# Antibody substitutions against a phage tail assembly protein

The target was a phage tail assembly protein from Thermodesulfobacteriota.

Target sequence: MRTVDIELKYPVTVDGHEYKKLSMRAPKVRDQIVAQKASGKEEMELTLFANLCEITPDVLEELELADYSQLHSAYHDFLS

Starting antibody Fv, each chain numbered sequentially: VH: QVQLQESGPGLVKPSETLSLTCTVSGGSVRSHYSSWIRQPPGKGLEWIGYIDFYGGTNYNPSLRSRVTISVDTSKNQFSLKLSSVTAADTAVYYCARVSAQRYQGGFSIAIWGQGTMVTVSS VL: DIQMTQSPSSLSASVGDRVTITCQASQDISTYLNWYQQKPGKAPKLLIYDASSLLTGVPSRFSGSGSGTDFTFTISSLQPEDIATYYCQQGGSPPLTFGLGTKVDIK

The predicted pose of the binder on its target:
């Protein structure tokens, strides 16, 4: 299974858990279909990335945008 | 800040269905995994199952044929139904918020409700 | 299902003593092992996740270590408020499973 690690520049704490690194797996069509059940474009992307990273969406909601941008870059690298 | 509160009948007759609701405040059921755990009096903890933020479920194989966990996003609640109960199902039932990712303890149970005692008795 | 074998089942120690509890998984669970404290009549409380990471706000006298199948929970200096039952729990593979617990008392 193809994965990429993302080191967070700004670790986050959610429910007392510290997150320093995320690991994103390569997206499949199934992942996109599941995310499309979300109620908006922004929520769809959070759901997609949360599923690909195997974490809850509230962790992604707490990221600095610089780190979220790393997730975006990793995702797009899988598509090329 | 995130708080979980169980509600439901404390007494259920044998062969009937145990039905509990967990009300979530300070957070959303759509942003985390929601789980039920039980503890018979004086005994250890048994994980019942969880429902993820997609609505996908994972149940303890020992209970799978009798368990349904569901979410009502409009009420910010999730629920447990356990069918065909016996005295062995007498326990304190906890609802819980599951946190962490694979590389940081996998699934951990970060936030627990206070628990509700359910007795199965004729 | 991954079986969690926790020992001892109970112990008594004096205030200030070092207390050690062990937990063994029936198969490799990497570091996906959590420790909970449960006081009588209360819900369990997560203390340690990912084998050794303290949850925010947990006193530093609590620690955890191990990986693979063998894990250890330590209270460096037992306090009266640490009277409780402690559980380990594997979080790597559903069904999520717990040890049977260790009851800790002050003698």
């Amino acid at each position: 299974m193809r994965t990429v690690d993302i080191e967070l520049k700004y670790p986050v704490t959610v429910d007392g858990h510290e997150y320093k690194k995320l690991s994103m797996r390569a997206p499949k069509v199934r992942d996109q279909i599941v995310a499309q059940k979300a109620s908006g474009k922004e929520e769809m992307e959070l759901t997609l990335f949360a599923n690909l990273c195997e974490i809850t969406p509230d962790v992604l909601e707490e990221l600095e945008l610089a780190d979220y941008s790393q997730l975006h870059s990793a995702y797009h690298d899988f598509l090329s | 800040q995130v708080q979980l509160q169980e509600s439901g009948p404390g007494l259920v007759k044998p062969s009937e269905t145990l039905s509990l609701t967990c009300t979530v405040s300070g957070g959303s059921v759509r942003s985390h995994y929601s789980s039920w755990i039980r503890q018979p009096p004086g005994k250890g903890l048994e994980w019942i199952g969880y429902i993820d933020f997609y609505g996908g479920t994972n149940y303890n194989p020992s209970l799978r044929s009798r368990v349904t966990i569901s979410v009502d996003t409009s009420k910010n609640q999730f629920s447990l139904k356990l069918s065909s109960v016996t005295a062995a199902d007498t326990a304190v039932y906890y609802c819980a918020r599951v946190s962490a990712q694979r590389y940081q303890g996998g699934f951990s149970i970060a936030i627990w409700g206070q628990g509700t005692m359910v007795t199965v008795s004729s | 299902d991954i079986q969690m074998t926790q020992s001892p089942s109970s112990l008594s120690a004096s205030v200030g003593d070092r207390v050690t509890i062990t937990c063994q998984a029936s198969q490799d669970i990497s570091t996906y092992l959590n420790w909970y404290q449960q006081k009588p009549g209360k819900a369990p409380k997560l203390l340690i996740y990912d084998a050794s990471s303290l949850l925010t706000g947990v006193p530093s006298r609590f620690s955890g270590s191990g990986s693979g199948t063998d894990f250890t929970f330590t209270i460096s200096s037992l306090q009266p408020e640490d009277i409780a039952t402690y559980y380990c729990q594997q979080g790597g593979s559903p069904p999520l499973t717990f040890g049977l617990g260790t009851k800790v008392d002050i003698k």

Every structure and binding effect here was a model's prediction, not a measurement.

## Phenylalanine in place of heavy-chain Gln104, methionine in place of heavy-chain Ile111

These CDR-H3 residues only grazed the target, Gln104 at Lys21 and Ile111 at Asp15. Following both substitutions, predicted binding was worse than for the starting design, which remained the current lead. The candidate could not be placed reliably, leaving the cause unclear.

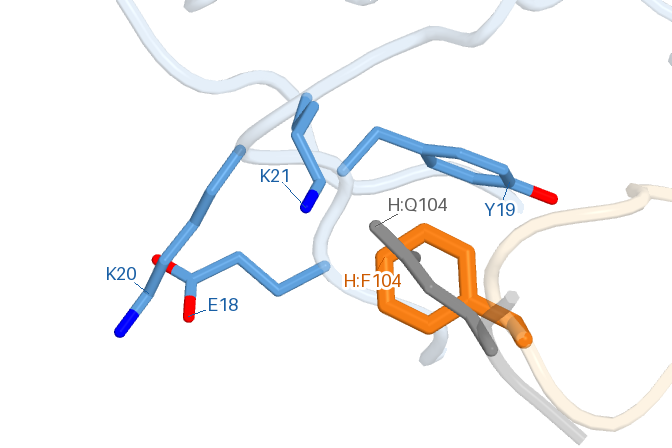
Phenylalanine in place of heavy-chain Gln104 near target Tyr19 and Lys21, with the old side chain gray, the new orange and the target blue. Only one of the repeated predictions is pictured each time, with dashes for its possible hydrogen bonds; the discussion ignores those that don't recur across predictions.

## Asparagine in place of heavy-chain Gln101

In CDR-H3, Gln101 lay against target Tyr19 and Ile55 and hydrogen-bonded to the Lys21 backbone. Applied to the current lead, asparagine favored predicted binding and was carried forward. It kept both packing contacts but lost the hydrogen bond, so a shorter amide may simply have fitted more comfortably.

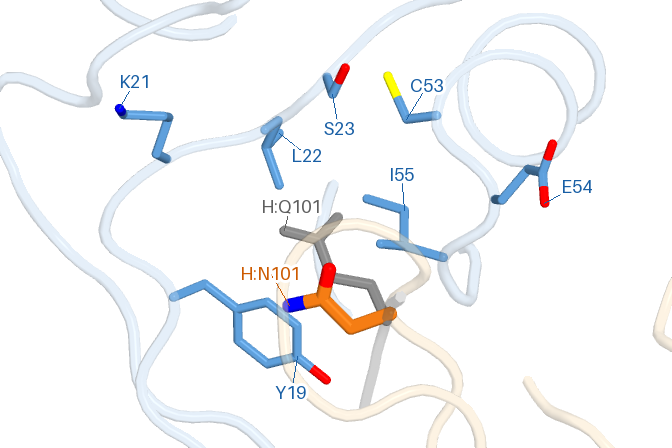
Asparagine in place of heavy-chain Gln101, with target Tyr19, Lys21 and Ile55.

## Glycine in place of heavy-chain Ser99

Ser99, also in CDR-H3, rested on target His17. Once glycine was introduced, the modelled grip was looser than the current lead's. No stable contact remained there, and glycine may also have made the loop floppier.

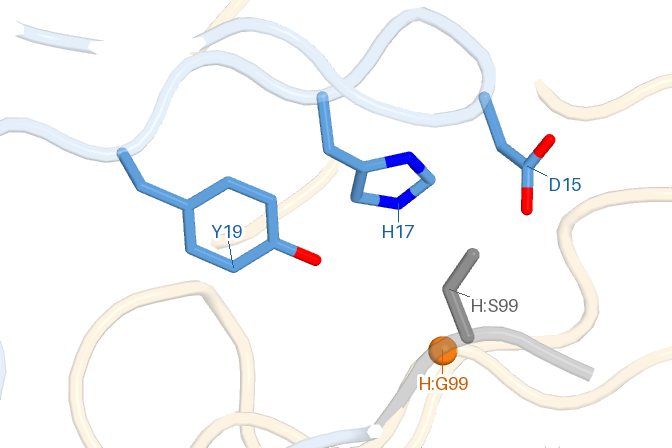
Glycine in place of heavy-chain Ser99, with target His17.

## Phenylalanine in place of heavy-chain Asn101

Asn101 touched target Tyr19 and Ile55. Following this substitution, the target was predicted to be bound less well than by the current lead. The ring reached Tyr19 and His17 but left Ile55, again suggesting that a compact side chain suited this spot.

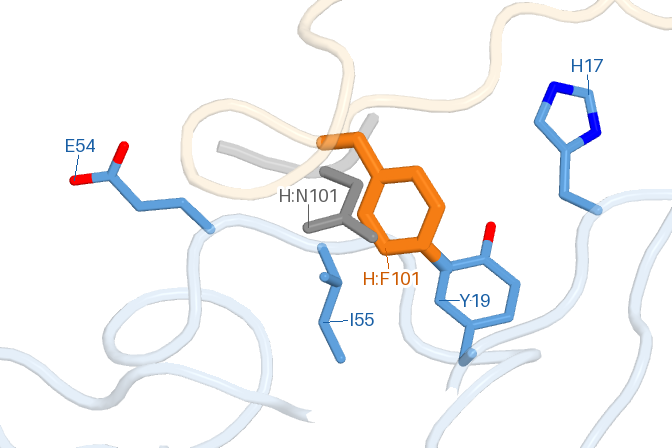
Phenylalanine in place of heavy-chain Asn101, with target His17, Tyr19 and Ile55.

## Leucine in place of heavy-chain Phe53

In CDR-H2, Phe53 covered target Thr47, Ala50 and Pro57. Applied to the current lead, leucine disfavored computed binding. The model found no dependable arrangement, so poorer coverage by a branched side chain was only a possible explanation.

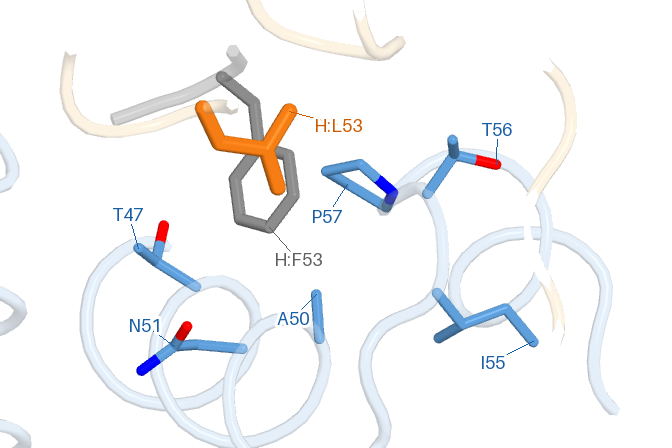
Leucine in place of heavy-chain Phe53, with target Thr47, Ala50 and Pro57.

## Tyrosine in place of heavy-chain Ser99

Serine supplied a small contact with target His17. With tyrosine there, the antibody was expected to grip far more loosely than the current lead. Its placement was uncertain, but a large ring plausibly lacked room.

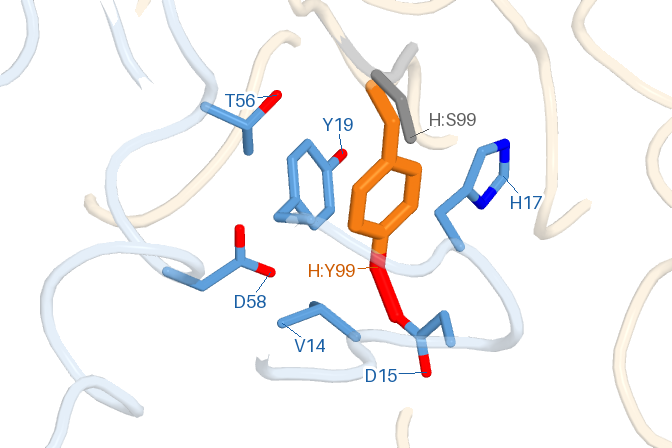
Tyrosine in place of heavy-chain Ser99, with target Asp15, His17 and Tyr19.

## Glutamate in place of heavy-chain Tyr103, tyrosine in place of light-chain Leu55

Tyr103 in CDR-H3 lay on target Lys21 and Ser23, and Leu55 in CDR-L2 on target Gly16 and His17. Following both substitutions, predicted binding fell below the current lead's.

The glutamate formed a salt bridge with Lys21 but approached the target's likewise negative Asp5. The new tyrosine kept leucine's contacts and added packing and a hydrogen bond to target Asp15's backbone, while light-chain Thr56 lost its backbone bond to Gly16. Either the repulsion or the lost bond could have outweighed the gains.

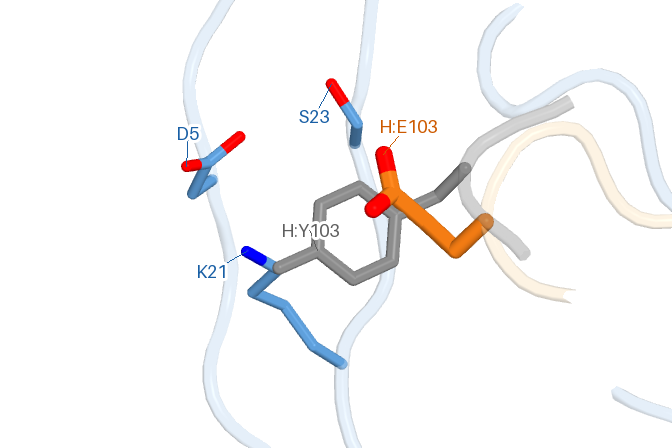
Glutamate in place of heavy-chain Tyr103, with target Asp5, Lys21 and Ser23.

## Valine in place of heavy-chain Phe53

Phe53 spanned target Thr47, Ala50 and Pro57. Applied to the current lead, valine disfavored predicted binding. It reached only Pro57, and the reduced coverage probably mattered in this setting.

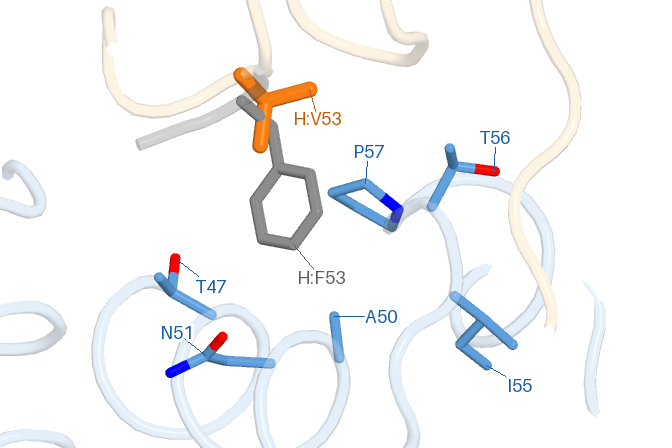
Valine in place of heavy-chain Phe53, with target Thr47, Ala50 and Pro57.

## Phenylalanine in place of heavy-chain Tyr54, asparagine in place of light-chain Tyr49

Tyr54 in CDR-H2 touched target Val34, while the framework's Tyr49 lay against target His17 and hydrogen-bonded to the Glu18 backbone. Once both were replaced, the modelled grip was far looser than the current lead's. No trustworthy complex emerged. Removing Tyr49's ring and hydroxyl was a plausible cause, but neither substitution was tried alone.

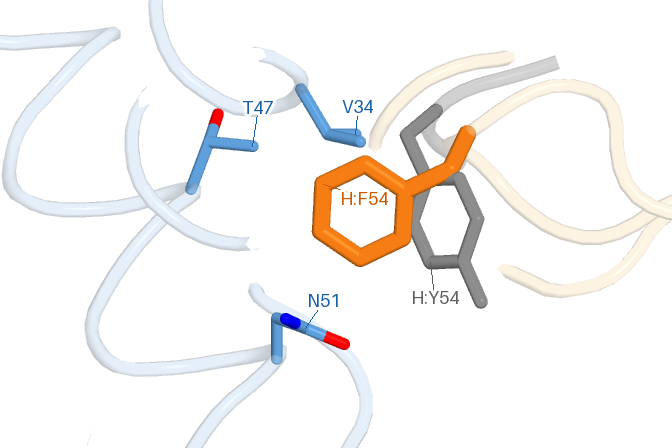
Phenylalanine in place of heavy-chain Tyr54, with target Val34, Thr47 and Asn51.

## Lysine in place of heavy-chain Arg97

At the base of CDR-H3, Arg97 formed salt bridges with target Asp15 and Asp58. Following this substitution, predicted binding improved, and the candidate became the current lead.

Lysine kept both bridges and also packed against Asp15. Heavy-chain Ser31 gained a hydrogen bond to target Glu61, Phe53 reached target Thr56, and heavy-chain Ala110 met Asp15. Heavy-chain His32 lost its Thr56 packing and its hydrogen bonds to both aspartates. The slimmer cation perhaps let the surrounding loops settle more favorably.

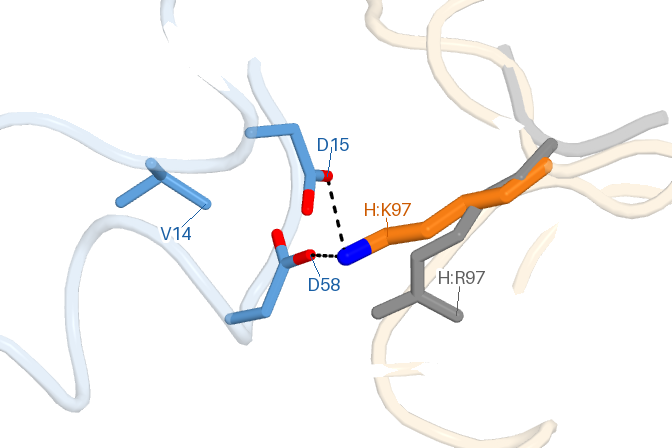
Lysine in place of heavy-chain Arg97, with target Asp15 and Asp58.

## Histidine in place of heavy-chain Ser108

Ser108 in CDR-H3 hydrogen-bonded to target His17. Applied to the current lead, histidine strongly disfavored computed binding. It touched His17 without that bond, and both heavy-chain Ser99 and light-chain Leu55 lost hold of His17. The added bulk seemed to disrupt the whole cluster.

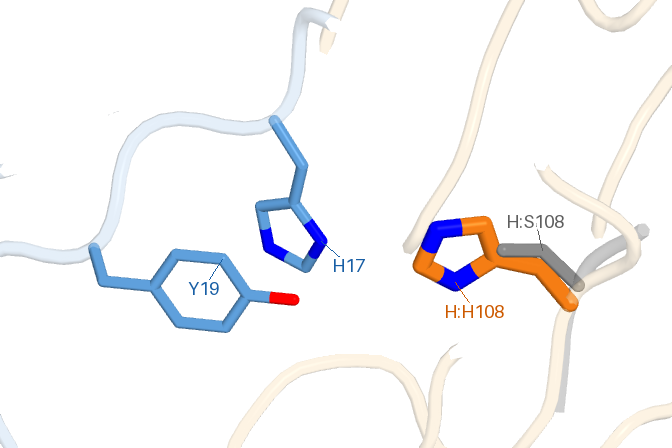
Histidine in place of heavy-chain Ser108, with target His17 and Tyr19.

## Valine in place of heavy-chain Phe53, alongside Lys97

Phe53 now covered target Thr47, Ala50, Thr56 and Pro57. Once valine was introduced, the predicted grip was about as tight as that of the current lead, which was retained. Valine again reached only Pro57, but heavy-chain Tyr54 picked up Thr47. That compensation may explain why the same substitution fared differently here.

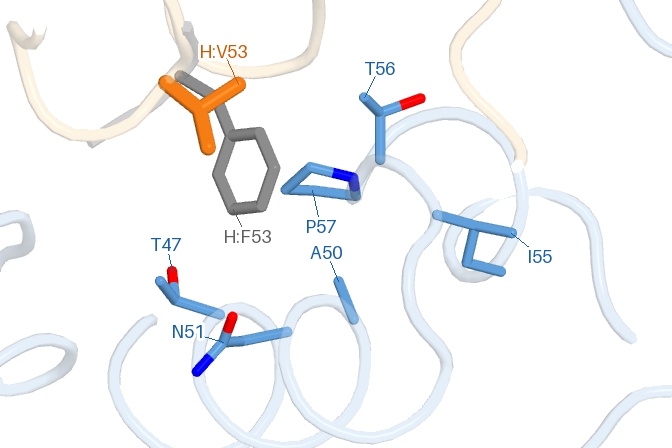
Valine in place of heavy-chain Phe53, with target Thr47, Thr56 and Pro57.

## Serine in place of heavy-chain Phe53

The ring lay across that same target patch. Following substitution with serine, modelled binding was worse than the current lead's. Serine also touched only Pro57, but it offered less nonpolar surface than valine and no neighbor compensated, which probably explained the difference.

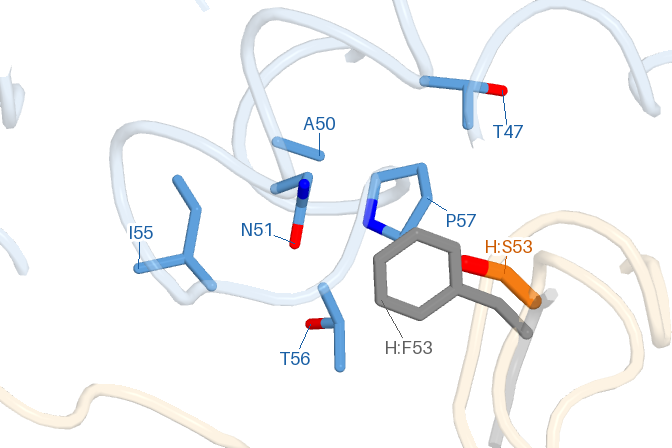
Serine in place of heavy-chain Phe53, with target Thr47, Thr56 and Pro57.

## Lysine in place of heavy-chain Arg30

Arg30 in CDR-H1 formed a salt bridge with Glu43 on a target helix. Applied to the current lead, lysine was predicted to be binding-neutral and was not adopted. The bridge survived, suggesting that either cation would serve.

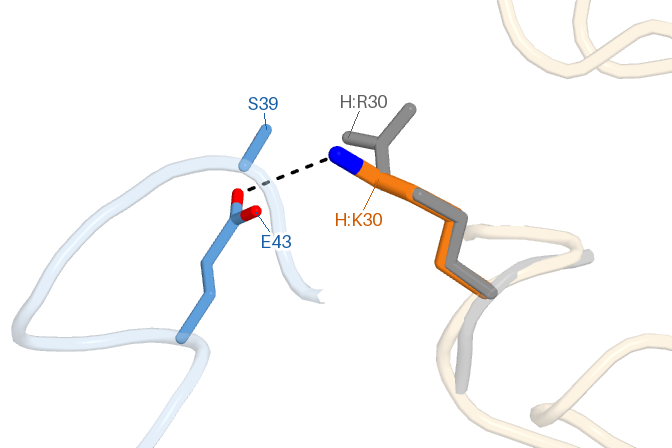
Lysine in place of heavy-chain Arg30, with target Ser39 and Glu43.

## Lysine in place of heavy-chain Arg102

Arg102 in CDR-H3 held target Glu54 through packing, a salt bridge and a hydrogen bond between backbones. With lysine there, the expected grip roughly matched that of the current lead, which was kept. Only the salt bridge disappeared, so it apparently contributed little.

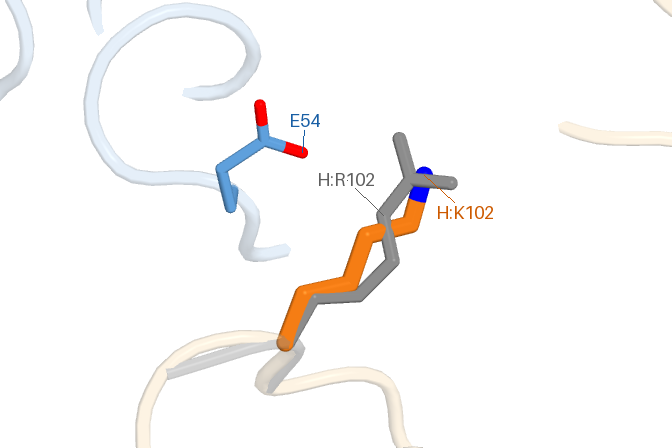
Lysine in place of heavy-chain Arg102, with target Glu54.

## Tyrosine in place of heavy-chain Ser31, arginine in place of heavy-chain His32

In CDR-H1, Ser31 packed on target Asp58, shared a backbone hydrogen bond with it and also bonded to Glu61. His32 merely brushed target Thr56 and Asp58. Following both substitutions, predicted binding was worse than the current lead's.

Tyrosine kept the backbone bond, traded the Glu61 bond for one to Glu43, and spread over target Glu43, Leu46, Pro57, Asp58 and Glu61. Arginine stayed peripheral. Heavy-chain Tyr54 gained target Thr47, while Phe53 lost Ala50. These contacts did not clearly explain the decline.

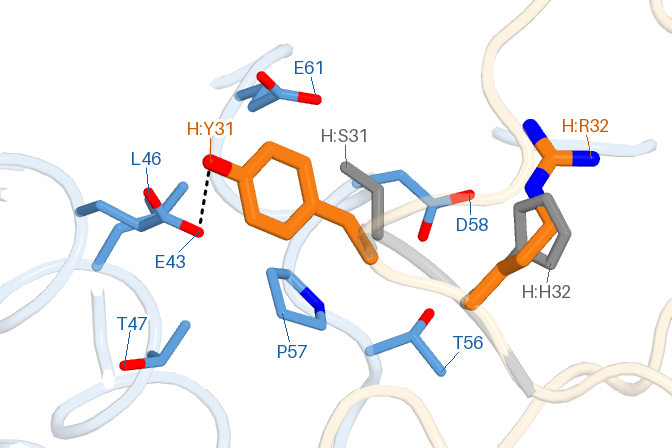
Tyrosine and arginine in place of heavy-chain Ser31 and His32, with target Glu43, Asp58 and Glu61.

## Tyrosine in place of heavy-chain Asp52, threonine in place of heavy-chain Ser99

Asp52 in CDR-H2 had no lasting target contact, and Ser99 rested on target His17. Applied together to the current lead, the substitutions favored predicted binding, and both were carried forward.

Tyrosine covered target Thr56 and Pro57, while threonine, still small, kept His17. Heavy-chain Phe53 left target Thr47, Ala50 and Thr56 for Lys37, adding a hydrogen bond through its own backbone, and Tyr54 also reached Lys37. The rearranged CDR-H2 may have fitted better, but the gain could not be assigned to either substitution.

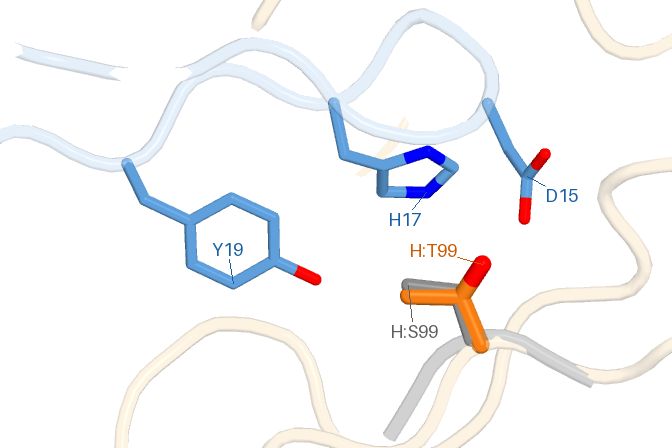
Threonine in place of heavy-chain Ser99, with target Asp15, His17 and Tyr19.

## The resulting design

That candidate was the best overall, carrying heavy-chain Tyr52, Lys97, Thr99 and Asn101. Its interface was modelled confidently, and its predicted binding was far better than the starting design's.

Final sequence: VH: QVQLQESGPGLVKPSETLSLTCTVSGGSVRSHYSSWIRQPPGKGLEWIGYIYFYGGTNYNPSLRSRVTISVDTSKNQFSLKLSSVTAADTAVYYCAKVTANRYQGGFSIAIWGQGTMVTVSS VL: DIQMTQSPSSLSASVGDRVTITCQASQDISTYLNWYQQKPGKAPKLLIYDASSLLTGVPSRFSGSGSGTDFTFTISSLQPEDIATYYCQQGGSPPLTFGLGTKVDIK

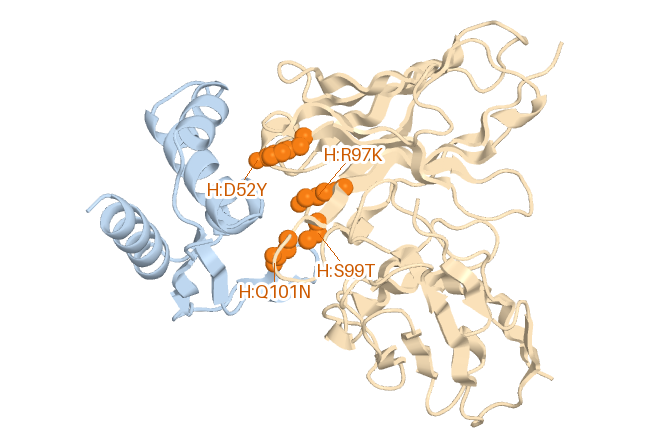
The final complex, with the target pale blue, the antibody pale orange and the substituted side chains as orange spheres.

## What this target wanted

The predictions favored a close fit around target His17: small polar side chains at heavy-chain 99 and 108, with light-chain Tyr49 and Leu55 alongside and light-chain Thr56 bonded to the Gly16 backbone. They preferred lysine at heavy-chain 97 between target Asp15 and Asp58, and compact asparagine at heavy-chain 101 against target Ile55. Either lysine or arginine served at heavy-chain 30 and 102.

The best model used aromatic rings at heavy-chain 52 to 54 to cover target Thr56, Pro57, Lys37 and Thr47, although Tyr52 was never tested alone and valine could match Phe53 in one setting.

The predictions argued against rings at heavy-chain 99, 101 and 108, glycine at 99, and leucine or serine at 53. Paired substitutions gave weaker warnings against an acid near target Asp5, enlarging heavy-chain 31 and 32, and removing light-chain Tyr49. Extra contacts alone did not guarantee better predicted binding.